# Minibinder mutations against a Streptomyces DUF6193 protein

The target was a DUF6193 family natural product biosynthesis protein from an unclassified Streptomyces.

Target sequence: MAVVAPFLRIWELAEARERGETEAVAVRWRRLREAAARMPDTALHDLVEAAFRQERLRALSPGRSTCRLTFSRRAAPPVRDDLPGAMPVGNGRYRVRFADGRLQELDGAAQAVAVILAALPGDAVPRT

Starting minibinder sequence: SFREAKELQKESYKETKKGNFGKANRLREEIIEIMADILGMSEKEMEELRIKEYFSKEEFADELIYDVEKEFGLND

Predicted starting complex, target first:
């Protein structure tokens, strides 16, 4: 049976999905941006905010796994590893991981996001 | 205890900064176990919730701590 923890808002994504994928994606972005803002190290927060400024990336579902900012086409399982993402590696630098597993280090969150954008497949739909 | 979960969270951030991702993830698993006990949930119920809400273990550990801390409104 579904666990009921009436004090928690942790069911927020399942409820948003009932209203549509756009709302589910918005929940994922809000969760990630707020969680990153709470972290003592600002490096991930800088990356998340740089990504959030890009309309094409806002249309994708973001996630955080193994310190990486990840993207998926849907805010739901299964997890797929077919879109580029990035992680902070210290001293203002970021490592982009491509869908084929190739790695590239970049200086600054904006540069990492630019590389992610350039590597998005054509079927990852941009929004204006 | 909740205090123990918060200490493990601090440690997980430190290990992450060092690049010790396996150790950080084991700390997160321990956090999830502690929070399950506090919430009266089984390991299976916690895993089902994590998957249904599309959390990584990293996300889940942090969100559990935040939700409980916010709901009970206490940092003492």
């Amino acid at each position: 049976m579904a666990v009921v923890a009436p004090f928690l808002r942790i069911w927020e994504l399942a409820e948003a999905r009932e209203r549509g994928e756009t709302e589910a994606v918005a929940v994922r972005w809000r969760r990630l941006r707020e969680a990153a803002a709470r972290m003592p190290d600002t490096a991930l927060h800088d990356l998340v905010e740089a990504a959030f400024r890009q309309e094409r990336l806002r249309a994708l579902s973001p996630g955080r796994s193994t310190c990486r900012l990840t993207f998926s086409r849907r805010a739901a399982p299964p997890v797929r590893d077919d879109l580029p993402g990035a992680m902070p590696v210290g001293n203002g630098r970021y490592r982009v991981r491509f869908a084929d597993g190739r790695l590239q280090e970049l200086d600054g969150a904006a540069q990492a996001v630019a590389v992610i954008l350039a590597a998005l497949p054509g079927d990852a739909v941009p929004r204006t | 205890s909740f205090r123990e979960a918060k200490e493990l969270q601090k440690e997980s951030y430190k290990e992450t900064k060092k690049g010790n991702f396996g150790k950080a993830n084991r700390l997160r698993e321990e956090i999830i176990e502690i929070m399950a006990d506090i919430l009266g949930m089984s390991e299976k119920e916690m895993e089902e919730l994590r998957i249904k809400e599309y959390f990584s273990k990293e996300e889940f550990a942090d969100e559990l701590i935040y939700d409980v801390e916010k709901e009970f409104g206490l940092n003492d």

All structures and outcomes were computed rather than measured, with each effect judged by comparing predicted interfaces.

## Y13->V/M41->L

Binder Y13, in helix 1, rested against target M39 and P40, while binder M41, in a loop, only grazed target V3. The variant ranked far lower than the starting sequence, which remained the parent. It could not be placed reliably on the target. Valine may have lacked the reach of the tyrosine ring, though the two mutations were not separated.

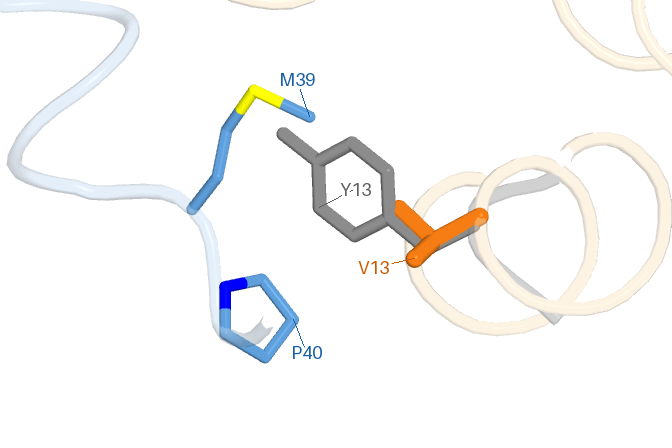
Y13->V laid onto the parent's pose near target M39 and P40, with the old side chain gray, the new one orange and target residues blue. Only one of the repeated predictions is pictured each time, with dashes for its possible hydrogen bonds; the text counts only contacts that most of the models share.

## E53->Y/F55->V

In helix 3, binder E53 touched target I10, W11 and L13, hydrogen-bonded to the backbone of L13 and A14, and formed a salt bridge with R31. Binder loop residue F55 lay against target I10 and R31. The pair was predicted to improve binding, and this variant became the parent sequence.

Y53 lay along target I10, L13, A14 and R17, its backbone bonding to target R28, while V55 met target G63 and V79. Tyrosine plausibly suited this largely nonpolar patch better than a carboxylate, although either mutation could have driven the gain.

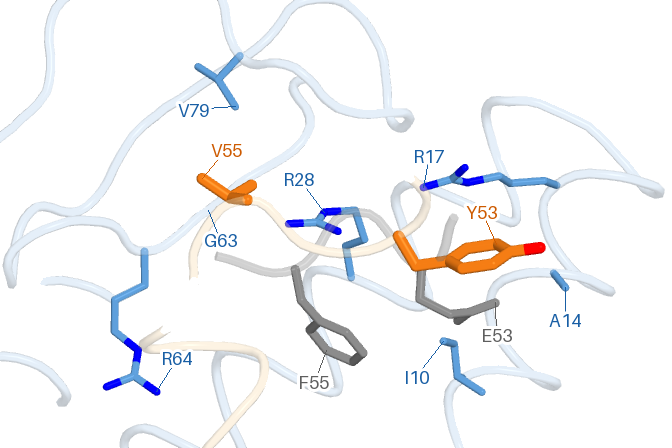
E53->Y/F55->V with target I10, A14, R17, R28, G63 and V79.

## L64->F

Binder L64, in helix 4, made only a glancing contact with target L8. With phenylalanine there, the design ranked far below the parent. The ring reached target I10, but binder Y54 lost its own contact with that residue, and binder Y13 lost target M39. The added bulk may have disturbed packing elsewhere.

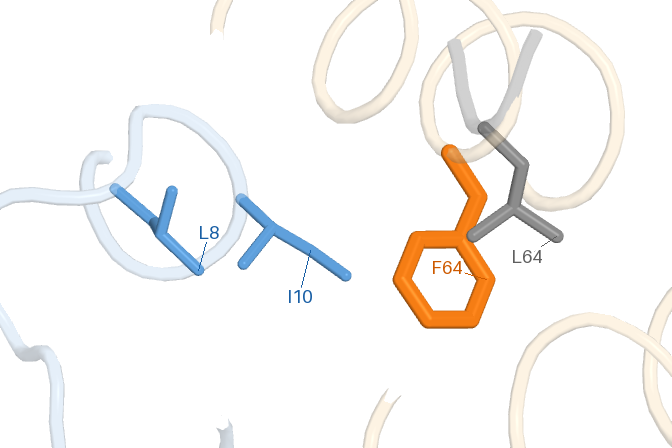
L64->F beside target L8 and I10.

## K52->N

Binder K52, in helix 3, hydrogen-bonded through its backbone to target R17. The ranking was essentially unchanged, so the parent was kept. N52 only brushed target R17, A76 and P77, suggesting that the lysine side chain had contributed little.

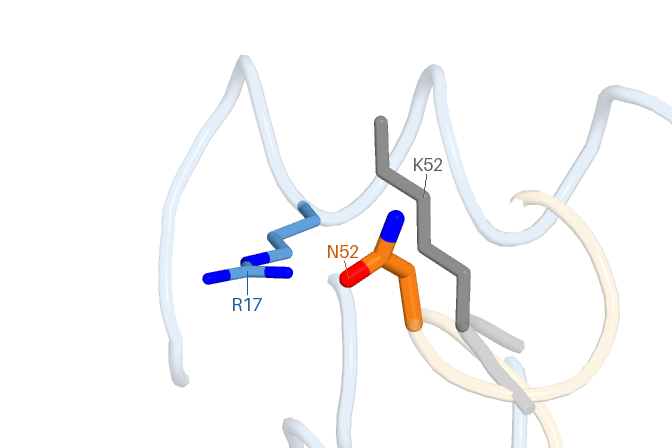
K52->N beside target R17.

## K17->L/I51->E/Y54->I

Binder K17 in helix 1 formed a salt bridge with target D41, and binder I51 in helix 3 grazed target P77. Binder loop residue Y54 touched target I10 and hydrogen-bonded to target R31. Together the mutations were predicted to impair binding severely, and no dependable pose emerged. Isoleucine could not supply the tyrosine's hydrogen bond, one possible cause among the three changes.

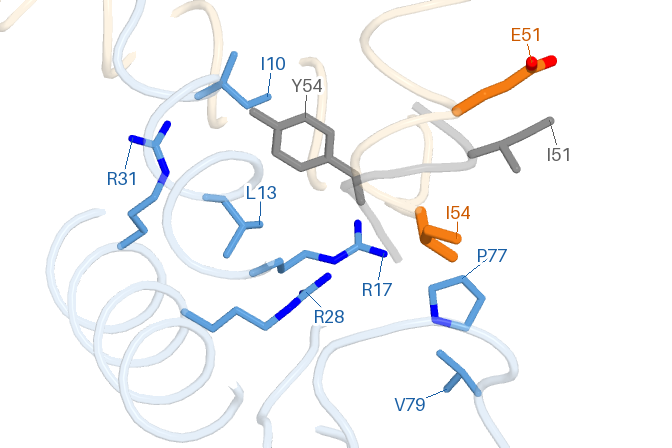
I51->E/Y54->I with target I10, L13, R31 and P77.

## T16->I/L49->F/Y66->H

Binder T16 in helix 1 contacted target C67, binder L49 in helix 3 contacted target I10 and W11, and binder Y66 in helix 4 leaned on target R9 and R38. This variant ranked higher and was carried forward as the parent sequence.

I16 stayed against target C67, F49 against target W11, and H66 both touched and hydrogen-bonded to target R38. A less polar neighbor for cysteine, an aromatic partner for tryptophan and an acceptor for arginine were all plausible benefits, but none was tested alone.

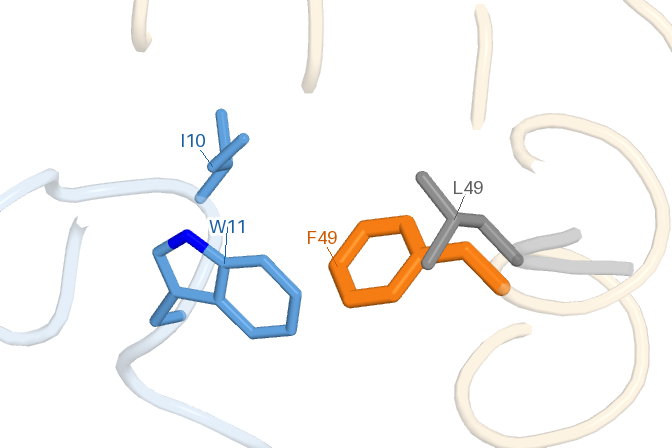
L49->F beside target I10 and W11.

## I51->K/E63->D

Binder I51 lightly touched target P77, while binder E63, in helix 4, lay against target R31 and formed a salt bridge with it. The variant ranked far lower than the parent. K51 remained peripheral, and D63 kept the salt bridge without the packing. Binder Y54 also lost its hydrogen bond to target R31, so the shorter acid may have unsettled the contacts around that arginine.

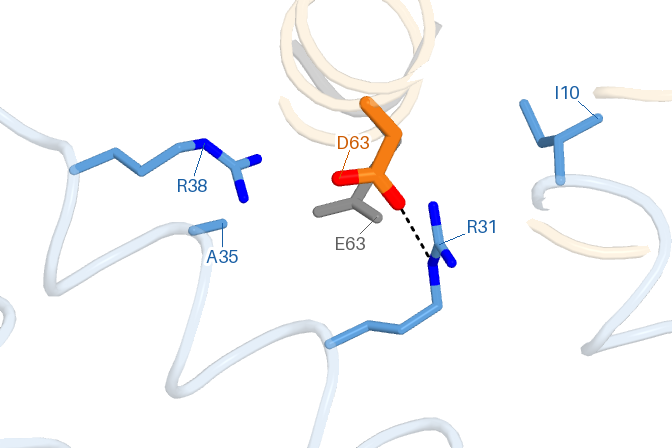
E63->D with target I10, R31, A35 and R38.

## I51->V/E63->M

These mutations replaced the same binder residues, I51 at the edge of target P77 and E63 paired with target R31. Predicted binding was strongly impaired, and the binder's placement became uncertain. Methionine could not form a salt bridge, which offered a likely explanation, though a cost from valine could not be excluded.

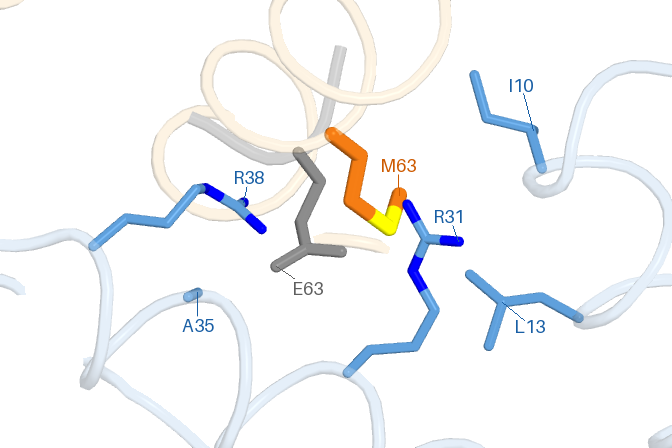
E63->M with target I10, L13, R31, A35 and R38.

## E59->T/E63->D/F72->Y

All three positions lay in binder helix 4. E59 formed a salt bridge with target R28 and bonded to the backbone of target R64, E63 paired with target R31, and F72 had no consistent partner. The variant fell far below the parent in rank and gave no trustworthy pose. Removing one arginine-facing acid while shortening another may have cost too much of the charge pairing.

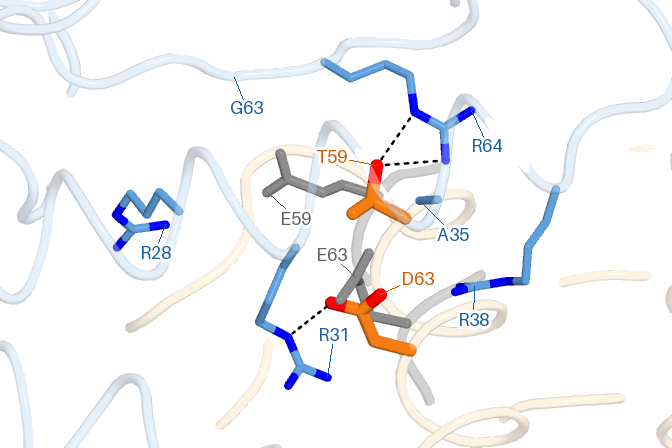
E59->T/E63->D with target R28, R31, R38 and R64.

## Y13->H

Binder Y13 sat against target M39 and P40. This single mutation was predicted to impair binding greatly. H13 made no lasting contact with the target, and farther away binder E59 lost its salt bridge to target R28. The smaller, more polar ring probably covered the methionine and proline surface poorly, consistent with the earlier variant carrying valine here.

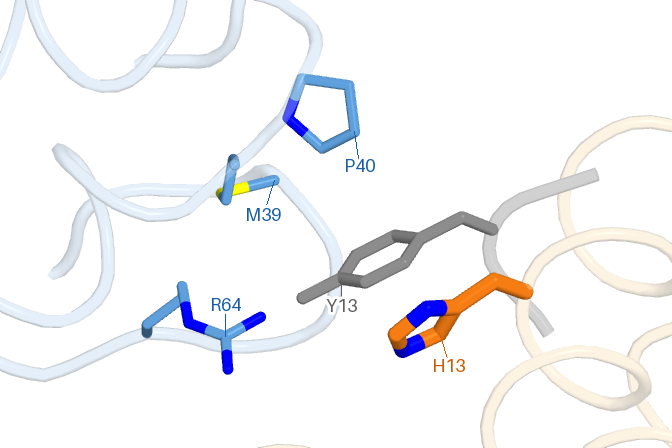
Y13->H with target M39, P40 and R64.

## E63->D

Binder E63, the packing and salt-bridge partner of target R31, was here shortened on its own. The variant ranked lower than the parent. D63 formed salt bridges with target R31 and R38, but it no longer packed against R31, and binder Y54 lost its hydrogen bond there. Glutamate's length therefore seemed to matter along with its charge. The drop was milder than in either combination containing E63->D, suggesting that the accompanying mutations had added costs.

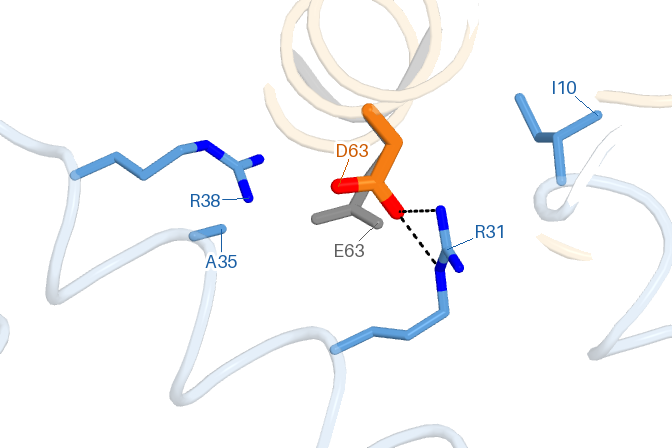
E63->D among target I10, R31, A35 and R38.

## L39->K

Binder L39, in helix 2, only skimmed target I10. Lysine at this position ranked far lower and left the complex without a reliable arrangement. So slight a contact did not explain the loss. A charge may have been poorly tolerated near the target's nonpolar N-terminal residues, or within the binder's own fold.

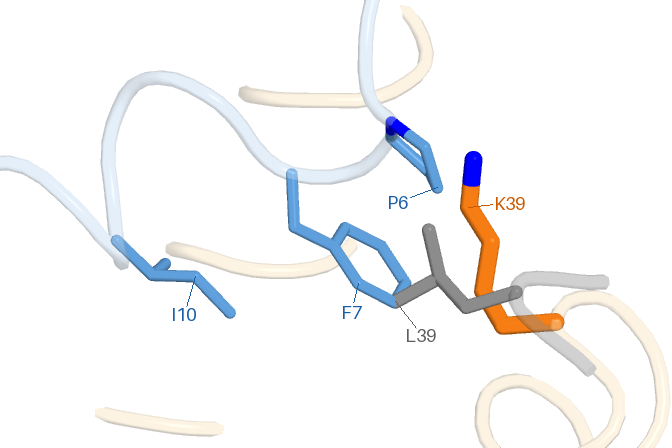
L39->K near target P6, F7 and I10.

## Y53->Q/H66->D

Binder Y53 lay against target A14 and R17, with its backbone bonded to target R28, and binder H66 hydrogen-bonded to target R38. Replacing both was predicted to impair binding sharply, and no convincing pose was found. The loss of ring packing at either site may have been responsible, and offering target R38 an acid did not rescue the pair.

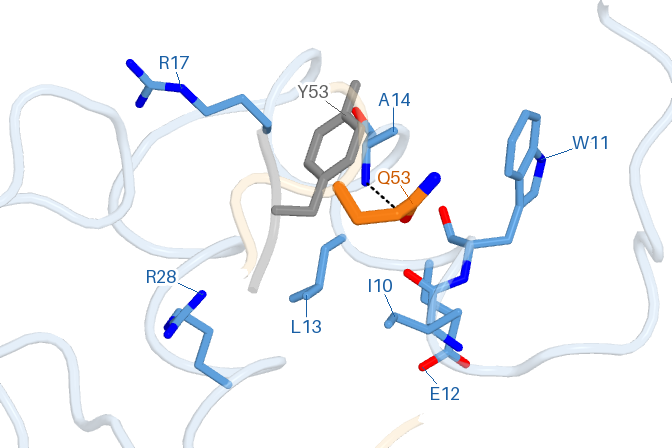
Y53->Q with target I10, L13, A14, R17 and R28.

## Y13->M/L64->A/F72->W

Binder Y13 covered target M39 and P40, binder L64 grazed target I10, and binder F72 had no regular target contact. The variant ranked far lower, with its position on the target unresolved. Losing the tyrosine may have been enough, given Y13->H, although the other mutations could also have disturbed helix 4.

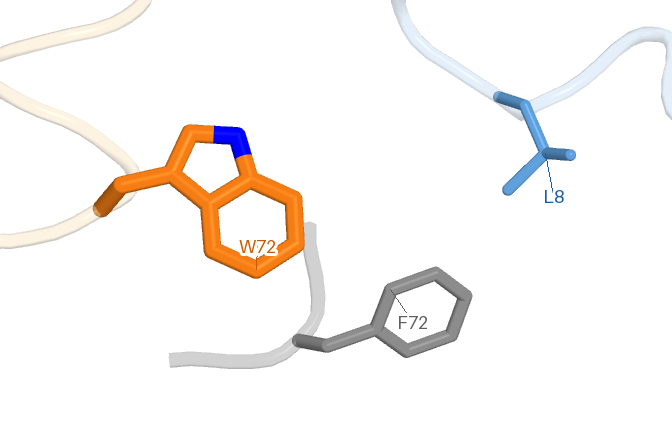
F72->W laid onto the parent's pose near target L8.

## D67->E

Binder D67, in helix 4, sat against target R9 and I10 and formed a salt bridge with target R31. Lengthening it by one carbon was predicted to impair binding heavily. E67 touched target L8 and R9 and bonded to the R9 backbone, but the salt bridge was gone. The longer side chain apparently carried its charge away from target R31.

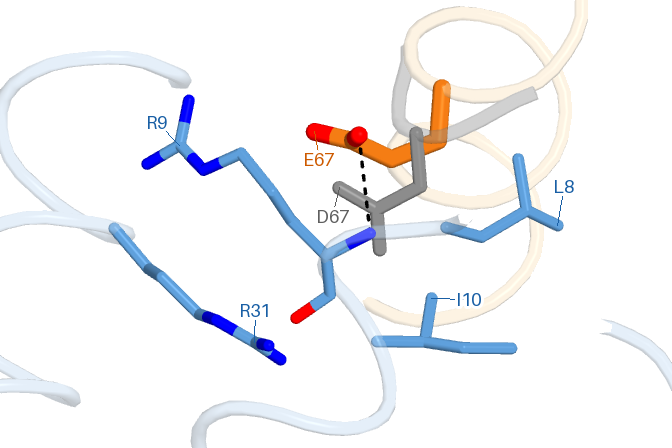
D67->E with target L8, R9, I10 and R31.

## F49->N/S56->E

Binder F49 rested on target W11, while binder loop residue S56 bonded to the backbone of target R64 and touched target S65. The variant ranked far beneath the parent. N49 still met target W11, but E56 scarcely reached target R64, and the pose shifted, taking binder Y53 off target R17 and R28. Glutamate may have been too large for the serine's niche, and asparagine offered the tryptophan less nonpolar surface.

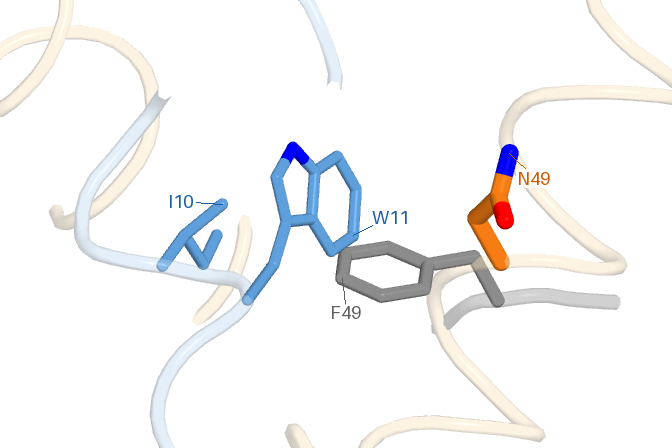
F49->N beside target I10 and W11.

## R28->Y

Binder R28, in helix 2, had no persistent contact with the target. Tyrosine there was predicted to improve binding, and the variant became the parent sequence. Y28 made no regular target contact either, although binder D62 gained a salt bridge with target R38. The local contacts did not explain the gain, which may have reflected an indirect effect on the binder's helices or net charge.

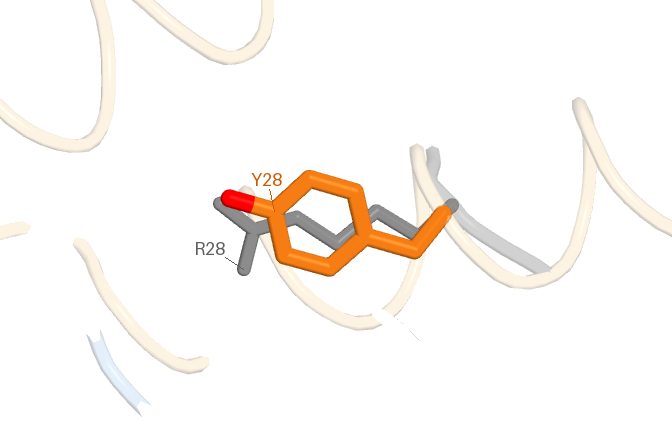
R28->Y on the binder, with no target residue near enough to be drawn.

## Final sequence

The best design carried T16->I/R28->Y/L49->F/E53->Y/F55->V/Y66->H. It ranked far higher than the starting sequence, and its interface was predicted with confidence.

Final minibinder sequence: SFREAKELQKESYKEIKKGNFGKANRLYEEIIEIMADILGMSEKEMEEFRIKYYVSKEEFADELIHDVEKEFGLND

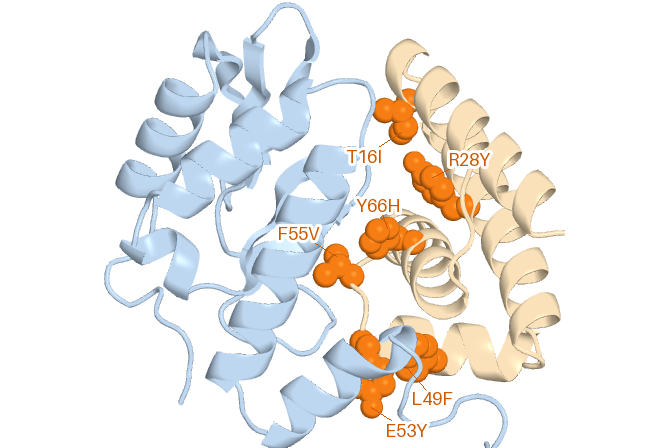
The whole final complex, with the target pale blue, the binder pale orange and side chains that differ from the start as orange spheres.

## What this target wants from a binder

The predictions favored an acidic helix 4 facing the target's arginines. Binder E58 and D62 paired with target R64, binder D62 also with target R38, binder E59 with target R28, and binder E63 and D67 with target R31. Length mattered as well as charge, with glutamate preferred at position 63 and aspartate at 67.

Around these charges, the favored designs placed rings and nonpolar side chains: binder Y13 on target P40, binder I16 on target C67, binder F21 on target T66 and M87, binder F49 on target W11, and binder Y53 on target A14 and R17. Binder H66 hydrogen-bonded to target R38, while the compact binder residues V55 and S56 fitted along the target strand from G63 to S65. Of these positions, only Y13 was mutated alone, and F21 was never varied.

The predictions argued against shrinking binder Y13, swapping the acid lengths at 63 or 67, enlarging L64 to phenylalanine, or putting lysine at 39. Even binder positions with little or no direct contact could shift predicted binding, and keeping a residue's charge did not guarantee keeping its fit.